The target was an AAA+ ATPase domain-containing protein from an unclassified Chloroflexota bacterium, possibly a single domain of the full protein. Its site was a mostly helical, leucine-rich surface bordered by polar and charged residues. All structures and outcomes here were computed, and none was measured.

Target sequence: MPDPLLIVFAGMPGTGKTSLARAVARELRAAYLDKDTIKDGVMVLADQLRLDQGEQLAGPLSYELLVSLARDNLTLGLSVVLDSPAGYQVFREKVKGLARGVKANLKLIECICTDEKLLRQRVEGRGPGLPAYRTQDWGAYQRQRGQFERLTDQRLVIDTAESLVVNLRRVLAYLGQPASGSDSD

Starting 70-residue minibinder: NKEEILAQVRFIKKILKALKRMMEEAKKAGDEEIFKKYEKIYKAILDFVKENMKGTDDPEVIEEFKKVLK

Predicted structure:
Amino acid sequence: MPDPLLIVFAGMPGTGKTSLARAVARELRAAYLDKDTIKDGVMVLADQLRLDQGEQLAGPLSYELLVSLARDNLTLGLSVVLDSPAGYQVFREKVKGLARGVKANLKLIECICTDEKLLRQRVEGRGPGLPAYRTQDWGAYQRQRGQFERLTDQRLVIDTAESLVVNLRRVLAYLGQPASGSDSD
Amino acid sequence: NKEEILAQVRFIKKILKALKRMMEEAKKAGDEEIFKKYEKIYKAILDFVKENMKGTDDPEVIEEFKKVLK
Repeated sequence: MPDPLLIVFAGMPGTGKTSLARAVARELRAAYLDKDTIKDGVMVLADQLRLDQGEQLAGPLSYELLVSLARDNLTLGLSVVLDSPAGYQVFREKVKGLARGVKANLKLIECICTDEKLLRQRVEGRGPGLPAYRTQDWGAYQRQRGQFERLTDQRLVIDTAESLVVNLRRVLAYLGQPASGSDSD
Repeated sequence: NKEEILAQVRFIKKILKALKRMMEEAKKAGDEEIFKKYEKIYKAILDFVKENMKGTDDPEVIEEFKKVLK
């Protein structure tokens, strides 16, 4: 039986990372683990306990829970897709250690968007259906983006200026998975 | 309902385990302020579990709470 995949999506908000990550998880029937969903659960508990600085706890705790949940699924032989910013090298080193410890094949996928007009539109919340709380100042966004340009890890870089269908095919090929309609096993 | 209660208890167990790892990391880094912050939260969650265990008679729920307190 092949070792499970640990698929880590990295990238700034607004790059379309979540749509691609969910599509990959669906194709592989992998566990999809979203940091924001975990953080929301921690915030509910923090509110129930009336913890001071609950939001400051929720960030670090959600990363630890993400790694723990990934370990549980990988140990069961299930592939896992992690949807988080993954901008912190400490977190990327933790997922590398996890993959080694459970004999999972780590695949890192960095999402960028080279269409600056599209990216700015997404960041500034001009598209229909974008939550208002995810709208960011373009200047602040560009400063944050500089921090992600230093990824040196072995990875696939995906430009979300390309269509979701094209990018999904590229990711599946990178993961060693057949595209829909392929003759491979 | 019972399945929702059990799921919440199991989630709390994972939170406590994650907090223990965070406390260990703070200790290794010599960051006593962060360690004390996490320890206070850890104890608050344990107290919450103990109070909720008193409020149930269901043996399966009680057993799951006991696993959290170990």

The binder's first helix lay along target Leu61, Glu64, Leu65 and Leu69, and its second faced target Leu49, Leu51 and Leu57. Each mutant was built on and compared with the reference, the best design up to that point.

## Mutant 1: Lys14Arg

Binder Lys14, in the first helix, touched target Leu69 and formed a salt bridge with Asp72. For Lys14Arg, the predicted verdict on binding was favorable, and the mutant became the reference. Arginine kept both interactions, so the contacts did not explain the gain, although its broad guanidinium group may pair better with the carboxylate.

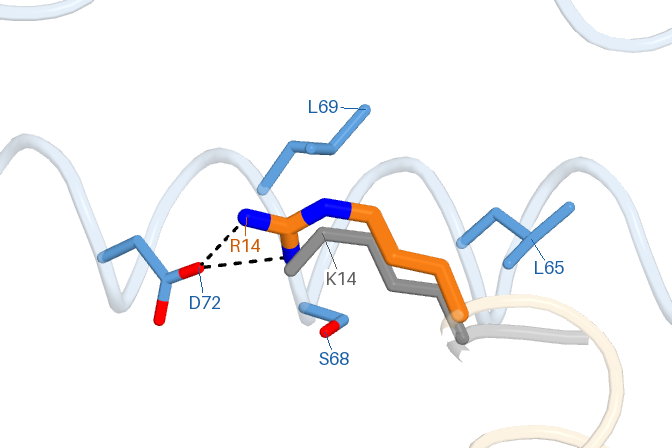
Lys14Arg near target Leu65, Ser68, Leu69 and Asp72, with the old side chain gray, the new one orange and target residues blue. Each close-up shows one of several predicted models, with close polar atoms joined by dashes; the discussion ignores those that don't recur across predictions.

## Mutant 2: Ile15Leu

Binder Ile15 sat against target Leu45, Leu61 and Leu65. Ile15Leu sent predicted binding far below the reference and was dropped. The mutant could not be placed reliably on the target. Leucine is the same size as isoleucine but branches farther from the backbone, which may have crowded this leucine cluster.

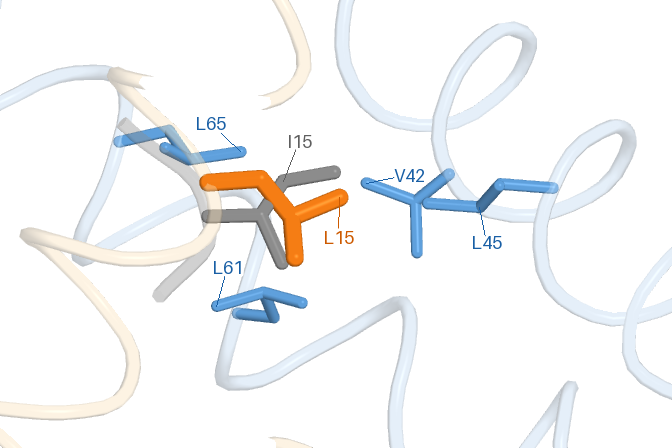
Ile15Leu beside target Val42, Leu45, Leu61 and Leu65.

## Mutant 3: Phe48Glu

Binder Phe48, in the second helix, rested on target Leu45 and Leu49. Relative to the reference, Phe48Glu made the modelled interaction weaker, so phenylalanine stayed. Glutamate reached only Leu49. Replacing an aromatic ring with a charge probably suited this nonpolar surface poorly.

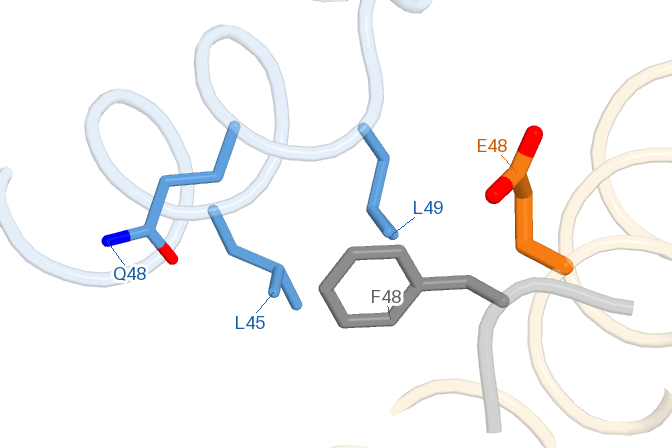
Phe48Glu with target Leu45, Gln48 and Leu49.

## Mutant 4: Met22Lys and Tyr38Trp

Binder Met22 lay across target Pro60, Leu61 and Glu64, while binder Tyr38 touched target Leu57. The computed verdict on Met22Lys with Tyr38Trp was unfavorable, and neither was kept. No dependable binding arrangement emerged. A charge near Pro60 and Leu61, a bulkier ring near Leu57, or both could have been responsible.

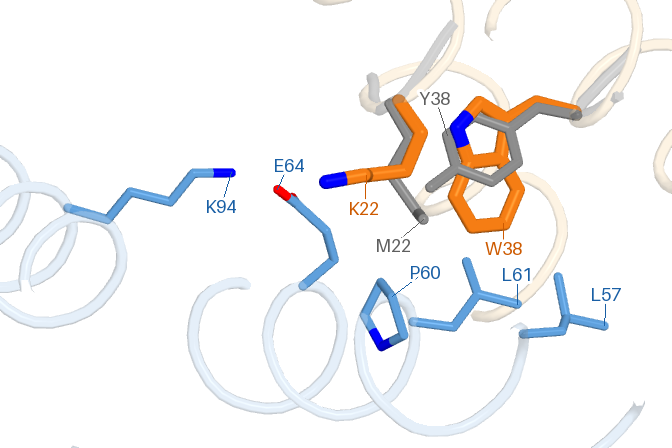
Met22Lys and Tyr38Trp around target Leu57, Pro60, Leu61, Glu64 and Lys94.

## Mutant 5: Ile15Val

Binder Ile15 still contacted target Leu45, Leu61 and Leu65. With Ile15Val, predicted binding went up, and the change entered the reference. Valine touched Leu45 and Leu65 but not Leu61, and binder Phe48 lost touch with target Leu45, so added contact was not the explanation. Valine and isoleucine both branch at the beta carbon, unlike leucine, suggesting a tight space that favored that shape in its smaller form.

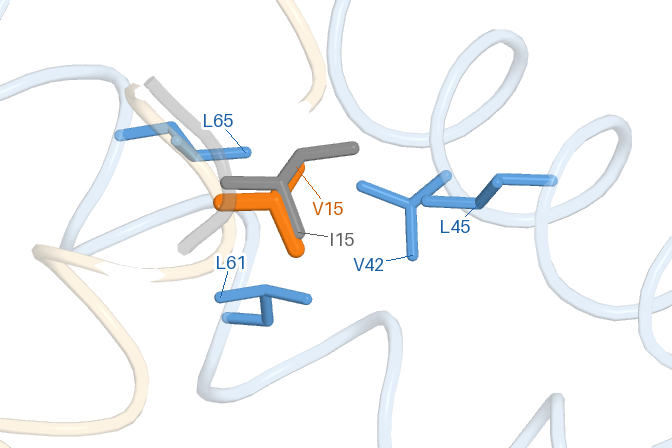
Ile15Val among target Val42, Leu45, Leu61 and Leu65.

## Mutant 6: Met22Asn

Binder Met22 spanned target Pro60, Leu61 and Glu64 from the first helix. Met22Asn was predicted to make the interaction much weaker than the reference's and was discarded. The binder's position became uncertain. Short, polar asparagine probably could not cover the surface that methionine's long nonpolar chain had reached.

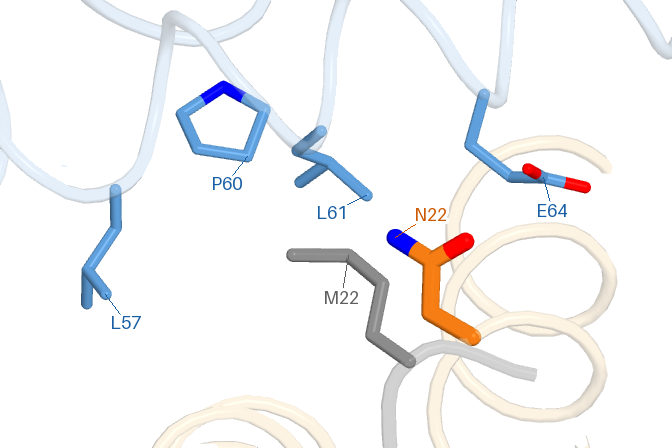
Met22Asn near target Leu57, Pro60, Leu61 and Glu64.

## Mutant 7: Lys37Phe

Binder Lys37, in the second helix, only grazed target Gln53 and Gln56. The predicted verdict on Lys37Phe was favorable, and it was carried forward. The ring settled against both glutamines and target Leu57. Elsewhere, binder Gln8 gained a hydrogen bond to target Gln48, and binder Val15 reached target Leu61. A flat, nonpolar side chain likely covered this edge better than flexible lysine.

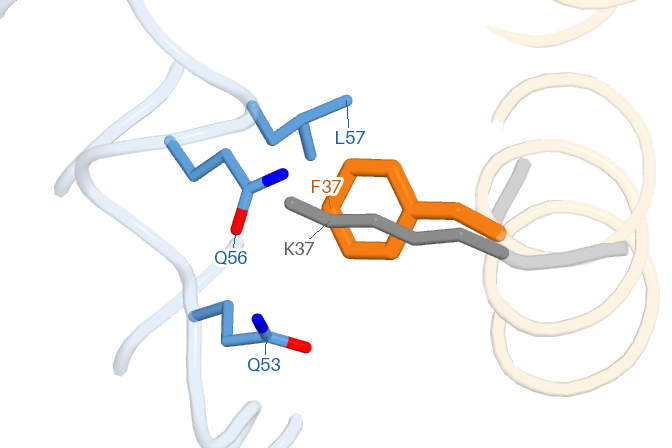
Lys37Phe against target Gln53, Gln56 and Leu57.

## Mutant 8: Met22Val

Binder Met22 again bridged target Pro60, Leu61 and Glu64. Met22Val brought predicted binding sharply down, leaving the reference unchanged. Valine touched only Glu64. Binder Leu19 picked up target Leu61, but binder Val15 lost it, and binder Gln8's hydrogen bond disappeared. Nonpolar character alone seemed insufficient at position 22 without methionine's reach.

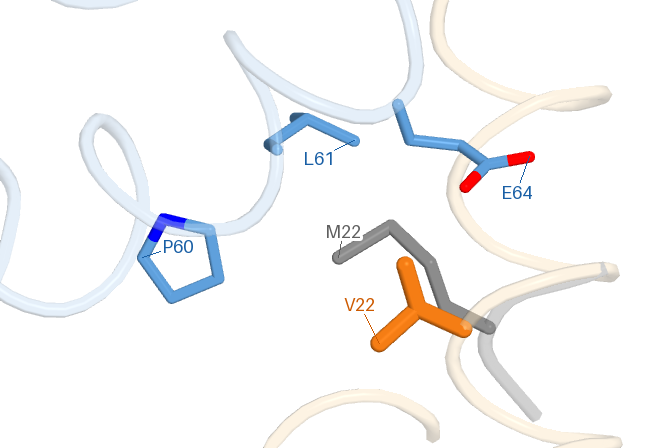
Met22Val facing target Pro60, Leu61 and Glu64.

## Mutant 9: Ala44Lys and Asn52Arg

In the second helix, binder Ala44 brushed target Leu49, and binder Asn52 had no consistent partner on the target. Together, Ala44Lys and Asn52Arg made the modelled interaction stronger, and both joined the reference. Lys44 leaned on target Leu51, plausibly through its hydrocarbon stem, while Arg52 formed no lasting contact. Neither change was tried alone, so the gain could not be assigned to either.

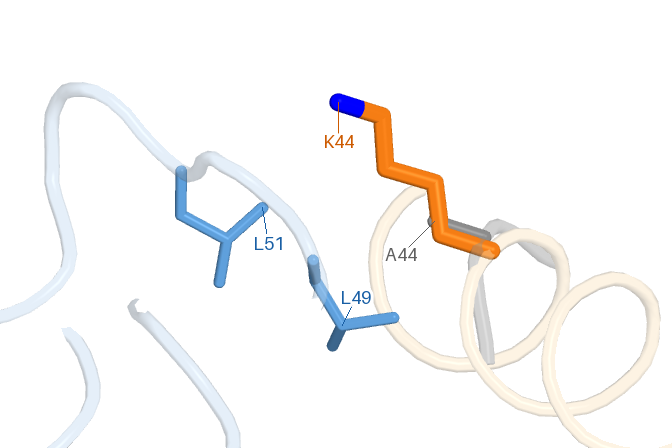
Ala44Lys beside target Leu49 and Leu51.

## Mutant 10: Leu19Tyr

Binder Leu19, in the first helix, made only glancing contact with target Leu57. The computed verdict on Leu19Tyr was strongly unfavorable, and leucine was retained. The complex had no reliable geometry. The large ring may have lacked room at the interface or disturbed the binder's own helix packing.

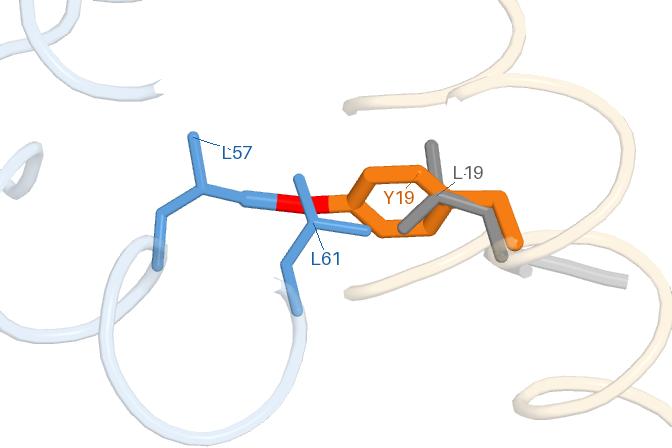
Leu19Tyr near target Leu57 and Leu61.

## Mutant 11: Phe35Tyr

Binder Phe35, in the second helix, had no persistent contact with the target. Phe35Tyr left predicted binding roughly flat and was not adopted. Tyrosine also stayed clear of the target, so its added hydroxyl presumably had little to affect.

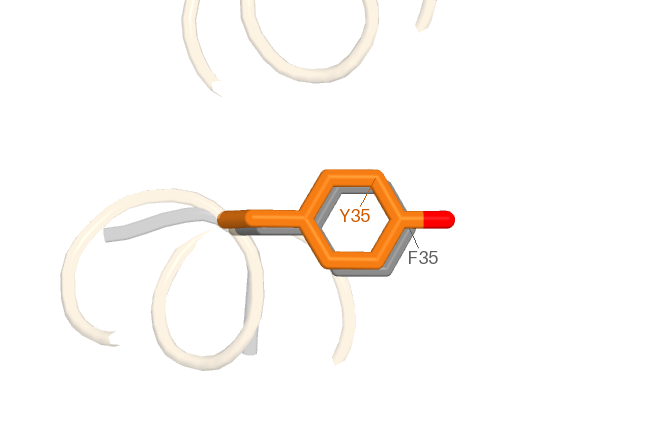
Phe35Tyr, with no target residue close enough to be drawn.

## Mutant 12: Ala18Lys

Binder Ala18, in the first helix, nestled against target Glu64 and Leu65. Ala18Lys made the predicted interaction far weaker than the reference's and was set aside. No trustworthy placement was found. Although Glu64 offered an opposite charge, the helices probably approached too closely here to admit a long side chain.

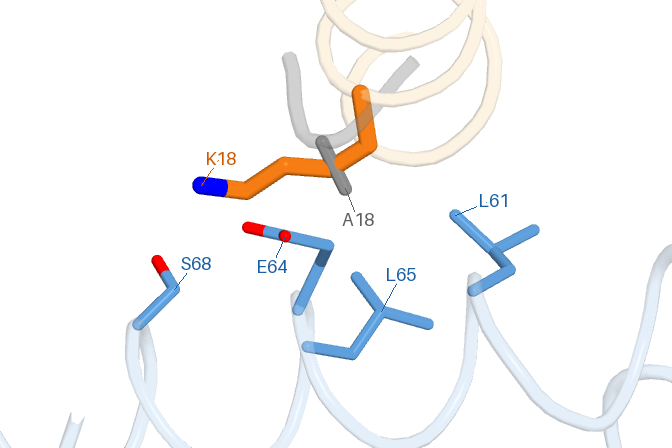
Ala18Lys among target Leu61, Glu64, Leu65 and Ser68.

## Mutant 13: Met22Gln and Phe37His

Binder Met22 covered target Pro60, Leu61 and Glu64, and binder Phe37 covered target Gln53, Gln56 and Leu57. For Met22Gln with Phe37His, the predicted verdict was strongly unfavorable, and both were dropped. Gln22 only skimmed methionine's partners and His37 held no stable contact, although binder Leu19 gained target Leu61. Greater polarity likely loosened the packing, but each change's share was unknown.

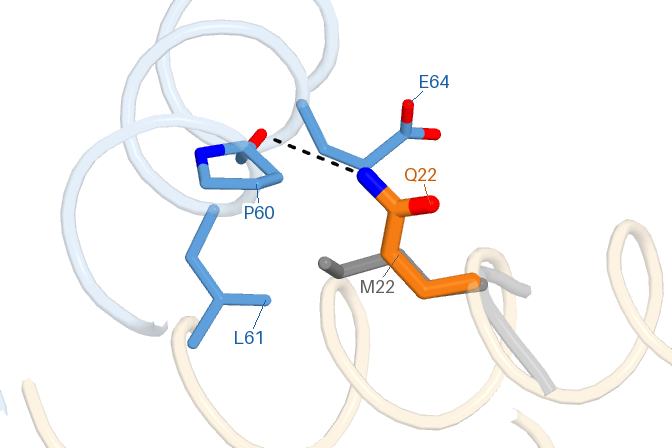
Met22Gln with target Pro60, Leu61 and Glu64.

## Mutant 14: Phe11Ile and Leu19Val

In the first helix, binder Phe11 lay over target Gly41, Val42 and Leu65, while binder Leu19 grazed target Leu57. With Phe11Ile and Leu19Val, predicted binding fell steeply, and the reference stood. Ile11 no longer engaged the target consistently, whereas Val19 touched target Leu61. Binder Gln8 and Phe48 both lost target Gln48. The ring may have been needed to fill the space over the glycine, though the paired change prevented a firm attribution.

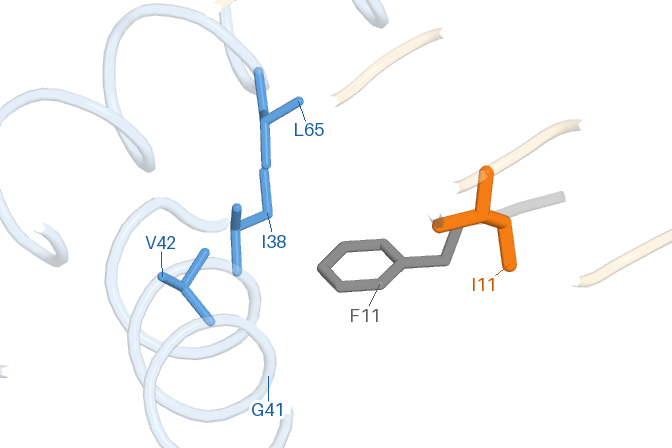
Phe11Ile near target Ile38, Gly41, Val42 and Leu65.

## Mutant 15: Phe48Tyr

Binder Phe48 now touched target Leu45, Gln48 and Leu49. Phe48Tyr made the modelled interaction neither clearly stronger nor weaker, and it was not kept. Tyrosine stayed against Gln48 and Leu49 and added a hydrogen bond to Gln48, but lost Leu45. These effects may have cancelled, with the ring preserving the packing that glutamate could not supply.

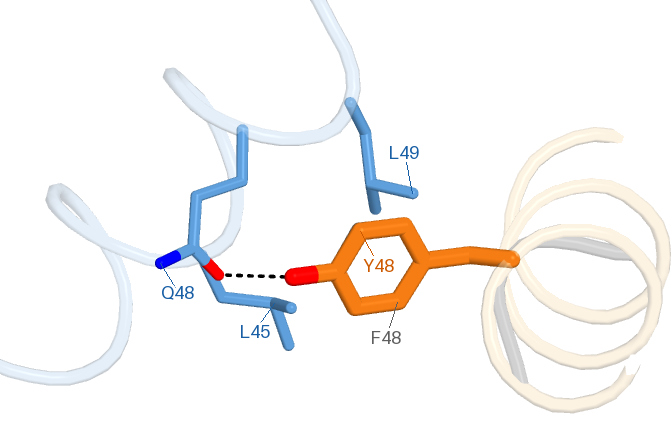
Phe48Tyr against target Leu45, Gln48 and Leu49.

## The final design

The best design overall was mutant 9, carrying Lys14Arg, Ile15Val, Lys37Phe, Ala44Lys and Asn52Arg. It was predicted to bind far better than the starting design, with a confidently modelled interface.

Final sequence: NKEEILAQVRFIKRVLKALKRMMEEAKKAGDEEIFKFYEKIYKKILDFVKERMKGTDDPEVIEEFKKVLK

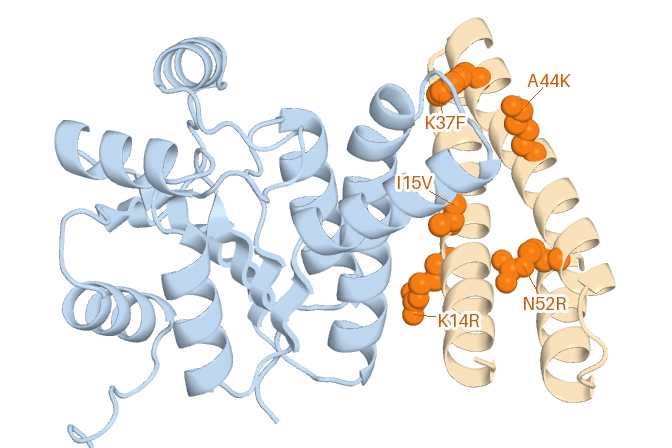
The final complex, with the target pale blue, the binder pale orange and side chains that differ from the start as orange spheres.

## What the target wanted

The predictions favored closely fitted nonpolar side chains over the target's leucines. On the binder's first helix, these were Phe11 over target Gly41 and Val42, small beta-branched Val15 in the leucine cluster, tiny Ala18 against Glu64 and Leu65, and long Met22 across Pro60 and Leu61. On the second helix, they favored phenylalanine at 37 and either phenylalanine or tyrosine at 48. Binder Tyr38, Ile41 and Ile45 also covered target leucines but were never changed alone.

Polar interactions lay around this core. Binder Arg14 was preferred to lysine and ended up pairing with target Asp72 and hydrogen-bonding to Ser68, while binder Gln8 met target Gln48 and binder Glu25 met target Lys94. Binder Lys44 and Arg52 were supported only as a pair.

The predictions argued against leucine at binder position 15, long or bulky replacements such as lysine at 18 and tyrosine at 19, shorter or polar residues at 22, and a negative charge at 48.